# Redesigning a nanobody against aminodeoxychorismate lyase

The target is aminodeoxychorismate lyase from Aquificota.

Target sequence: MKEVITLNGKRFLNKKILRTLMYGEGVFETFRYNGKLPKFIEKHYSRLKKGAQVLDIPVISLEDYIKFIEDSVKQLKEKDLYVKTVLTSEGSTYFSEKAENSNLLVIIKPFKPLEEQEIKLTVAPFKVHSSDPLLKIKSTNYTRNILAKRYALKKGCFDAVFLNEKNEITETSSANIFWVRGKYLYTPSLECGLLNGITRQFVIEKAKEEGFVVVEGRFYLNDVKNSDMIFITNSLNGIIKVSSIV

Starting nanobody, numbered sequentially along the chain: EVQLLESGGGLVQPGGSLRLSCAASGFTFRVLFMSWVRQAPGKGPEWVSGIFALFDLKYYARSVKGRFTISRDNSKNTLYLQMNSLRAEDTAVYYCAREPDKSLRENYDDLYGYRGQGTLVTVSS

The predicted pose of the binder on its target:
């Protein structure tokens, strides 16, 4: 069938990112590249692949994934880099059809460390639903996260915590959440509706090796506020201590 | 054979300071959660402070936050507790502790499973 696509009135012929643009049909990973690939690069790839399979986006091989990242980072002189990879969806403009092809978009820039030693959180002004499958993949369908983050910034907070339909704590817009009481380390279980972060997995494994009692479960805001320490995790910043949830 | 030896206790006036040390041996010190626990006369044990080896995360009971500082020196296998602005209610026997070995299903009713003999801190005018 005949179709025409224009950008500001001029013909637009590049369809490599179009489904990602129109539908949030893409998956991404963000990490720090400090002269070499991150320790968990294969876990990043595995998560990208699993998310792509959920969205029916053709996957690329691990070898190509790594090659494209390394080819891209050579284009900047800085050693310490922010890297975002996006597997884009290429295909029909009809939303009901699946991607015919995929492309890897790589964004690199100098890494800017977080200056704050501790940060504040607020509670997002809307809830998520624990059964939402999009909570379990790192898709480009990210406007919920953007709205929560911007809400937090307007309140003088770093980020916002989501509650699900049962008022259980889940995650922030950009990170998983943990808290400590004595020898106990707590984090929401995946059934609450959250991304299984790579740093989250690492923290759980190391805490068990250290002899902590790790409890993944269903928790409420007061459980977190009444703890001895709160922190959040993501692959870009590692661990960030939280001074309060307001 | 795990050994924990606390030292540095003594008699100190209110507002004073002490530094406790814990010499550790018989386990891989640098990779374990370590903590300080205290027991006042006639009372149950109370958790004071802990250090999560991952990223050297330190945290404190509300009663001591801002006054006490936990630290470790992995080259010497030694855990420390710097106690400032001491109060009468800080009087207790202080123990360093590691978490129970979960592979042996050690009893979690203990505040912290393996600990040393302790060091007495008395805060008295």
């Amino acid at each position: 069938m005949k179709e025409v696509i224009t950008l500001n009135g001029k013909r637009f012929l590049n369809k490599k990112i179009l489904r990602t643009l129109m539908y949030g049909e893409g998956v991404f990973e963000t990490f720090r590249y400090n002269g070499k690939l991150p320790k968990f690069i294969e876990k990043h790839y595995s998560r990208l692949k699993k998310g792509a399979q959920v969205l029916d986006i053709p996957v690329i091989s691990l070898e190509d994934y790594i090659k494209f990242i390394e080819d891209s980072v050579k284009q900047l002189k800085e050693k310490d880099l922010y890297v975002k990879t996006v597997l884009t969806s290429e295909g029909s403009t009809y939303f009901s059809e699946k991607a015919e092809n995929s492309n890897l978009l790589v964004i690199i820039k100098p890494f800017k460390p977080l200056e704050e030693q501790e940060i504040k959180l607020t509670v997002a002004p809307f809830k998520v639903h624990s059964s939402d499958p999009l909570l379990k993949i790192k898709s480009t369908n990210y406007t919920r996260n953007i709205l929560a983050k911007r809400y937090a910034l307007k309140k003088g907070c770093f980020d916002a915590v989501f509650l699900n339909e049962k008022n259980e704590i889940t995650e922030t817009s950009s990170a998983n959440i943990f808290w400590v009481r004595g020898k106990y380390l707590y984090t929401p279980s995946l059934e609450c509706g959250l991304l299984n972060g790579i740093t989250r997995q690492f923290v759980i494994e190391k805490a068990k090796e250290e002899g902590f009692v790790v409890v993944e479960g269903r928790f409420y805001l007061n459980d977190v506020k009444n703890s001895d320490m709160i922190f959040i995790t993501n692959s870009l910043n590692g661990i960030i201590k939280v001074s309060s949830i307001v | 054979e795990v050994q924990l030896l606390e030292s540095g206790g003594g008699l100190v006036q209110p507002g004073g300071s002490l530094r406790l040390s814990c010499a550790a041996s018989g386990f891989t010190f640098r990779v374990l959660f370590m903590s300080w626990v205290r027991q006042a006369p006639g009372k149950g044990p109370e958790w004071v402070s802990g250090i999560f080896a991952l990223f050297d995360l330190k945290y404190y009971a509300r009663s001591v936050k801002g006054r006490f500082t936990i630290s470790r020196d992995n080259s010497k296998n030694t855990l420390y507790l710097q106690m400032n602005s001491l109060r009468a209610e800080d009087t207790a026997v202080y123990y360093c502790a590691r978490e129970p070995d979960k592979s042996l299903r050690e009893n979690y009713d203990d505040l912290y499973g393996y600990r040393g003999q302790g060091t007495l801190v008395t805060v008295s005018s």

Every structure and outcome here is a computed prediction, and none is a measurement.

## Candidate 1: L54Y, Y108P, D109Y

The binder takes L54Y in CDR2, with Y108P and D109Y in CDR3. The starting design has no reliable placement on the target, so the old residues have no contacts to report.

For predicted binding, these changes are highly beneficial, and the candidate becomes the baseline. Y54 rests against target F202 and K206 and makes a backbone hydrogen bond to target E210, while P108 and Y109 hold no steady contact in this model. A tyrosine ring plausibly suits both the aromatic neighbour and the lysine's hydrocarbon stem, but the CDR3 changes may also help by reshaping their loop.

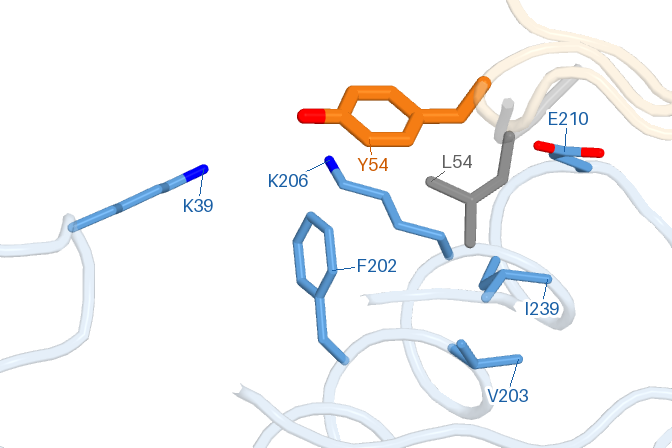
L54Y, with the old side chain in gray, the new one in orange, and target residues including F202, K206 and E210 in blue. Each close-up shows one of several predicted models, with close polar atoms joined by dashes; the text goes by what most predictions agree on, which may be fewer bonds.

## Candidate 2: A53T, F55I

Both changes lie in CDR2. A53 touches target E210 and makes a backbone hydrogen bond to it, while F55 sits against target F202, V203, K206 and I239.

A53T and F55I likely make a far poorer binder than the baseline, and they are dropped. The nanobody can no longer be placed with confidence. Both new side chains branch close to the backbone, which may crowd the loop, and isoleucine probably covers less of the hydrophobic patch than a ring does.

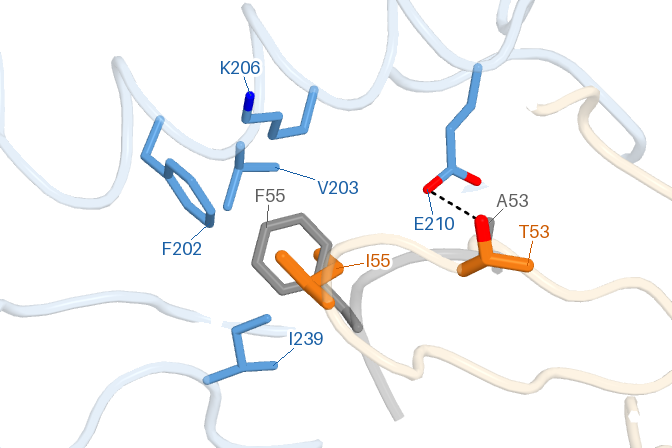
F55I and A53T beside target F202, V203, K206, E210 and I239.

## Candidate 3: F33V, F52W, K102L

F33 in CDR1 contacts target K183, E210 and F212, and its backbone hydrogen-bonds to that of E210. F52 in CDR2 meets target V180, F212 and M229, and K102 in CDR3 touches target V213.

If these changes go ahead, the baseline is expected to be the better binder by far, so it stays. No dependable arrangement of the complex emerges. Valine may be too small and tryptophan too bulky around target F212, though neither effect can be separated from K102L.

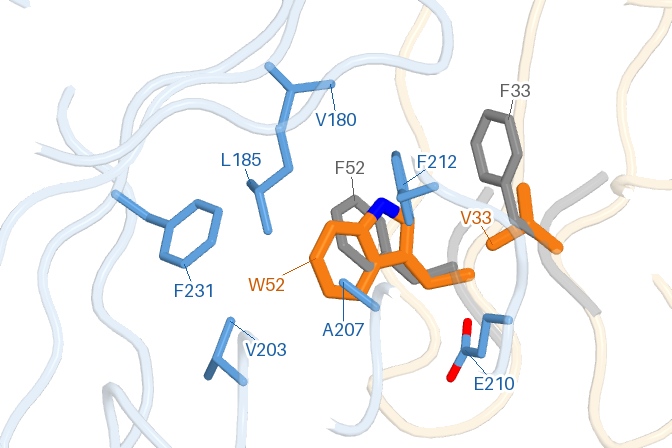
F52W and F33V among target residues including V180, E210 and F212.

## Candidate 4: F33I, K58R, Y59G

F33 lies against target K183, E210 and F212. In CDR2, K58 only grazes target M229 and K241, whereas Y59 contacts target V180, G182, D228 and M229 and hydrogen-bonds to the G182 backbone.

Here the changes sharply lower predicted binding, and the baseline holds. The binding mode becomes uncertain. Y59G is a natural suspect, since it removes a well-connected side chain and loosens the backbone, but F33I also takes a ring out of the interface.

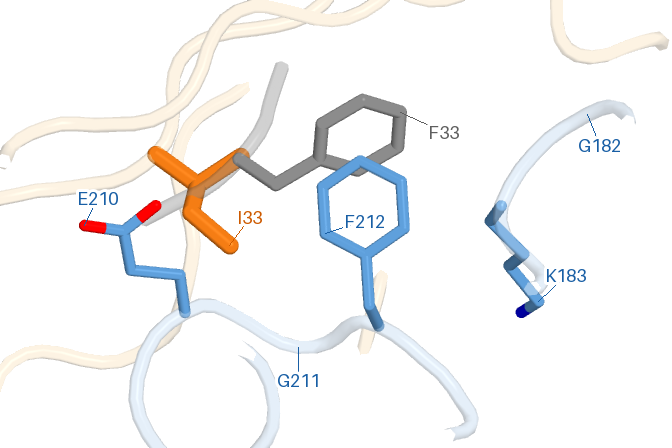
F33I beside target G182, K183, E210, G211 and F212.

## Candidate 5: F55L, L57Y

These CDR2 residues cover adjoining surfaces: F55 meets target F202, V203, K206 and I239, and L57 meets target M229, F231, I239 and K241.

As long as this pair is included, the binder is predicted to fall far short of the baseline, so neither change is kept. The model finds no convincing fit. Swapping the places of a ring and a leucine roughly preserves the loop's nonpolar character, which suggests that shape matters at these positions too.

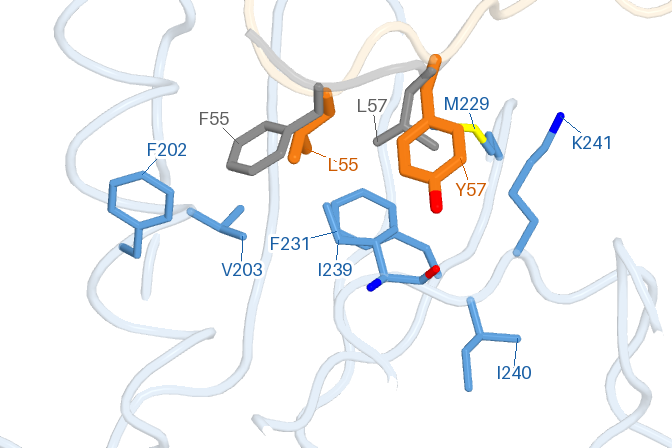
L57Y and F55L laid onto the baseline's pose, near target F202, V203, M229, F231, I239 and K241.

## Candidate 6: A53G, P100T, R105P

A53 in CDR2 touches target E210 and makes a backbone hydrogen bond to it. In CDR3, P100 has no lasting target contact, and R105 makes a backbone hydrogen bond to target Y184.

Predicted affinity after these changes stands below that of the baseline, which is retained. G53 keeps its hydrogen bond but loses its packing, and P105 only brushes Y184. Binder F52 shifts from target V180 and M229 to K206 and A207, while binder L104 gains contact with Y184. Proline lacks a backbone NH, which could explain the lost bond at 105, and the missing methyl at 53 may let CDR2 slip.

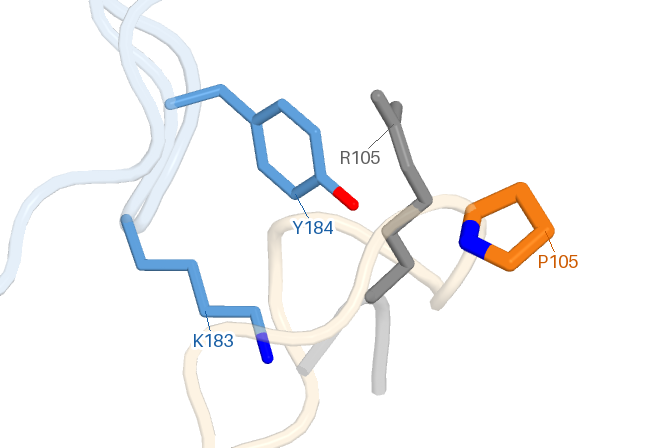
R105P beside target K183 and Y184.

## Candidate 7: F55Y, Y59F

F55, which faces target F202, V203, K206 and I239, gains a hydroxyl. Y59, which lies on target V180, G182, D228 and M229 and bonds to the G182 backbone, loses one.

For modelled binding, the pair is strongly detrimental and is set aside. Although both rings remain, the complex is no longer well defined. F59 cannot form a side-chain hydrogen bond, and Y55 may push a polar group into nonpolar surroundings; either could account for the result.

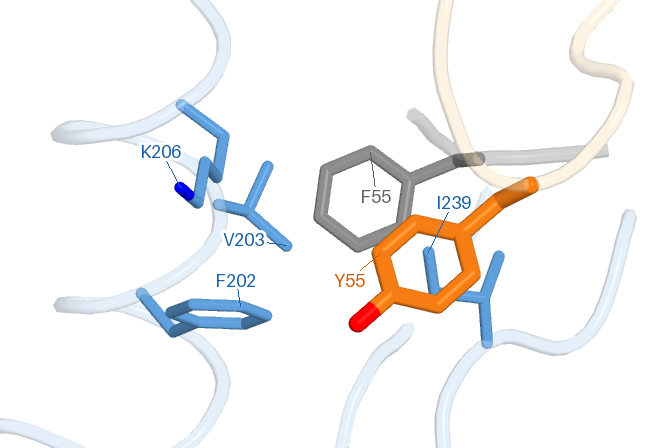
F55Y laid onto the baseline's pose, with target F202, V203, K206 and I239.

## Candidate 8: L57D, D101I

L57 in CDR2 nestles against target M229, F231, I239 and K241. D101 in CDR3 has no consistent target contact in this baseline.

With L57D and D101I, the nanobody is likely a much poorer binder than the baseline, which carries on. No trustworthy placement is found. Burying aspartate against mostly hydrophobic residues probably costs more than nearby K241 can repay, though D101I may also disturb CDR3.

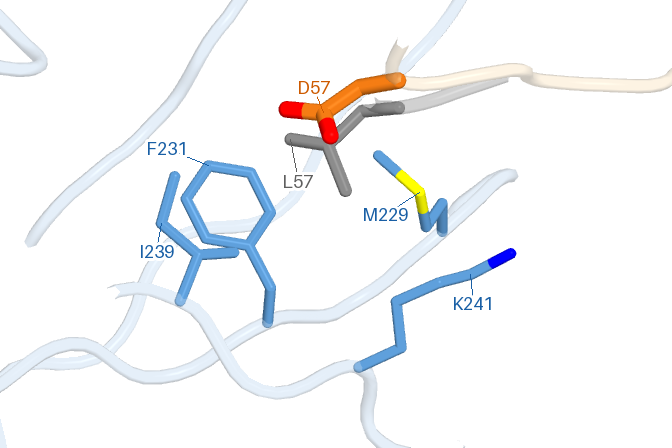
L57D laid onto the baseline's pose, with target M229, F231, I239 and K241.

## Candidate 9: F55R, Y59I

Two CDR2 rings are replaced. F55 covers the target patch around F202 and I239, and Y59 covers the one around V180, G182 and M229.

If both changes go ahead, the baseline is predicted to remain much the better binder, so they are discarded. The nanobody has no clear position on the target. Arginine brings charge to a largely nonpolar patch, and isoleucine offers neither tyrosine's flat face nor its hydroxyl, so both sites may suffer.

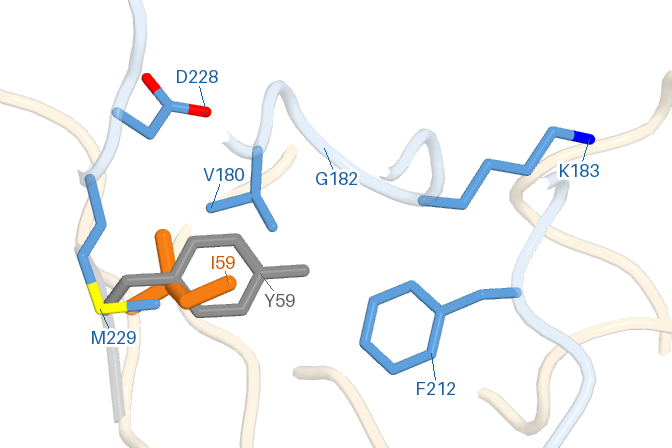
Y59I laid onto the baseline's pose, near target V180, G182, D228 and M229.

## Candidate 10: F33S, F55I, K102G

Each CDR takes a change. F33 contacts target K183, E210 and F212; F55 contacts target F202, V203, K206 and I239; and K102 contacts target V213.

Here the changes greatly reduce computed binding, leaving the baseline in place. New contacts cannot be assigned reliably. All three side chains shrink, so lost packing is a reasonable explanation, with the share of each unknown.

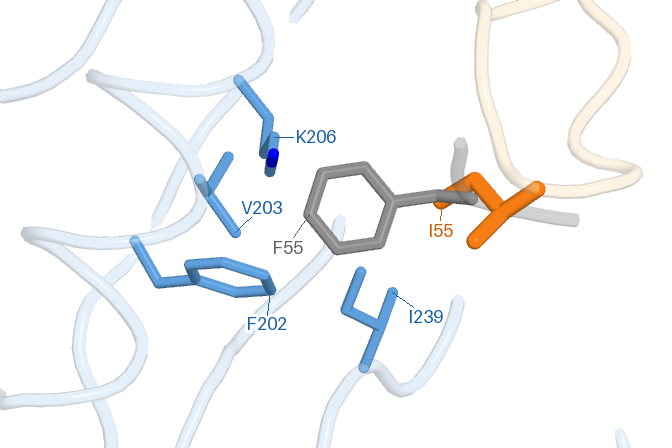
F55I laid onto the baseline's pose, with target F202, V203, K206 and I239.

## Candidate 11: Y59L, P100E, D101W

Y59 in CDR2 touches target V180, G182, D228 and M229 and bonds to the G182 backbone. Neither P100 nor D101 in CDR3 engages the target steadily.

With these changes included, the binder is expected to trail the baseline by a wide margin, and they are not kept. Its placement is unresolved. Leucine stays hydrophobic but gives up the ring and its hydrogen-bonding hydroxyl, while the other changes may alter how CDR3 folds.

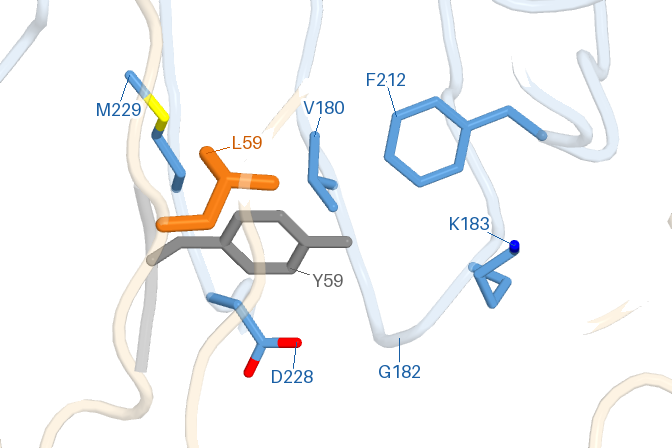
Y59L among target V180, G182, K183, F212, D228 and M229.

## Candidate 12: L32Y, P100T

L32 in CDR1 leans on target E210, and P100 in CDR3 has no persistent target contact.

Predicted affinity after L32Y and P100T stands above that of the baseline, and this candidate takes its place. Y32 only skims target E209 and E210, and T100 makes no steady contact, so their own contacts do not explain the gain. Elsewhere, binder Y59, L104 and L111 gain contacts with target F212, Y184 and K183, respectively. The loops may be settling more closely, but neither change can be credited alone: P100T is also part of candidate 6, which fares worse.

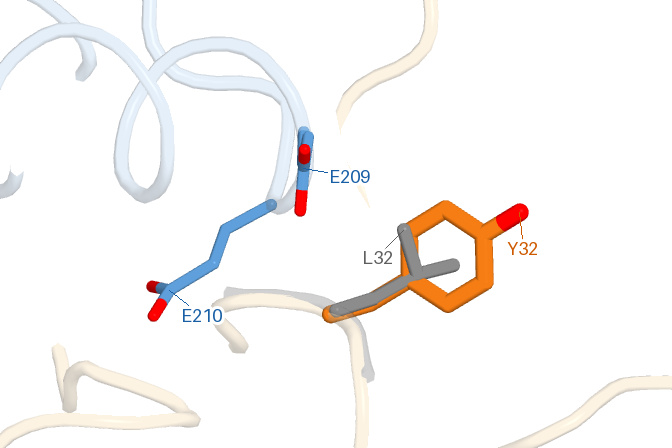
L32Y beside target E209 and E210.

## Candidate 13: Y54H, F55R

In CDR2 of the new baseline, Y54 meets target F202 and K206 and makes a backbone hydrogen bond to target E210. F55 meets target F202, V203, K206 and I239.

For predicted binding, these changes are very detrimental, and the baseline stands. No credible complex results. Both replacements are more polar, and arginine may be repelled by target K206, an interpretation that also fits candidate 9.

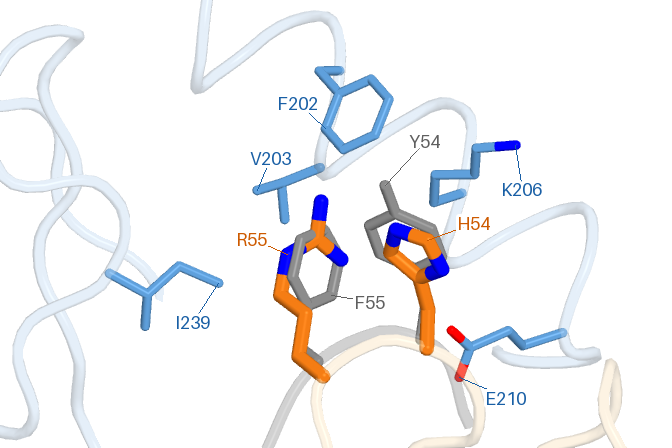
F55R and Y54H beside target F202, V203, K206, E210 and I239.

## Candidate 14: Y32A, F52M, P108Y

Y32 in CDR1 lightly touches target E209 and E210, and F52 in CDR2 contacts target V180, F212 and M229. In this baseline, P108 in CDR3 rests on target R181 and Y184 and shares a backbone-to-backbone hydrogen bond with target K183.

These changes likely give a far poorer binder than the baseline and are dropped. A32 grazes E210, M52 meets target A207 and F212, and Y108 keeps only Y184. Binder K58 gains a backbone hydrogen bond to target K241, but binder F33, Y59 and L104 lose their packing against target G211, D228 and Y184, respectively. Proline may hold CDR3 in a suitable shape, and flexible methionine may fill the site of F52 poorly.

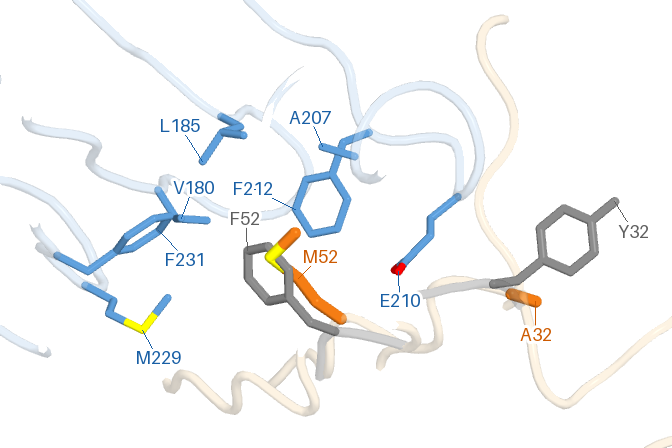
F52M and Y32A among target residues including V180, A207, E210, F212 and M229.

## The final design and what the predictions favor

The best design overall is candidate 12, which carries L32Y, L54Y, P100T, Y108P and D109Y and is predicted to bind far better than the start.

Final sequence: EVQLLESGGGLVQPGGSLRLSCAASGFTFRVYFMSWVRQAPGKGPEWVSGIFAYFDLKYYARSVKGRFTISRDNSKNTLYLQMNSLRAEDTAVYYCARETDKSLRENPYDLYGYRGQGTLVTVSS

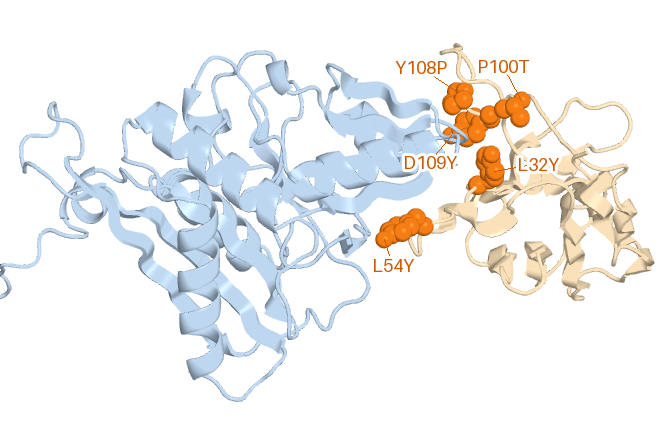
The final complex, with the target in pale blue, the binder in pale orange and side chains that differ from the start as orange spheres.

The predictions favor a closely fitted, aromatic-rich CDR2: Y54 and F55 on the target helix bearing F202 and K206, L57 against target M229, F231 and I239, and F52 and Y59 over target V180, F212 and M229. Tyrosine at 59 adds a hydrogen bond to target G182. From CDR1, F33 supplies another ring and joins A53 and Y54 in backbone hydrogen bonding to target E210.

CDR3 provides a more polar grip. In the final model, acidic E99 and D101 form salt bridges with target K183, R105 and P108 make backbone hydrogen bonds to target Y184 and K183, and Y109 hydrogen-bonds to target D228, which framework W47 also touches.

The predictions disfavor designs that shrink the rings at binder positions 33, 55 or 59, reshape 52 or 57, put charge at 55 or 57, or move the hydroxyl from 59 to 55. Designs that add proline at 105 or remove it from 108 also fare worse. Because every candidate combines changes, each of these preferences is an inference.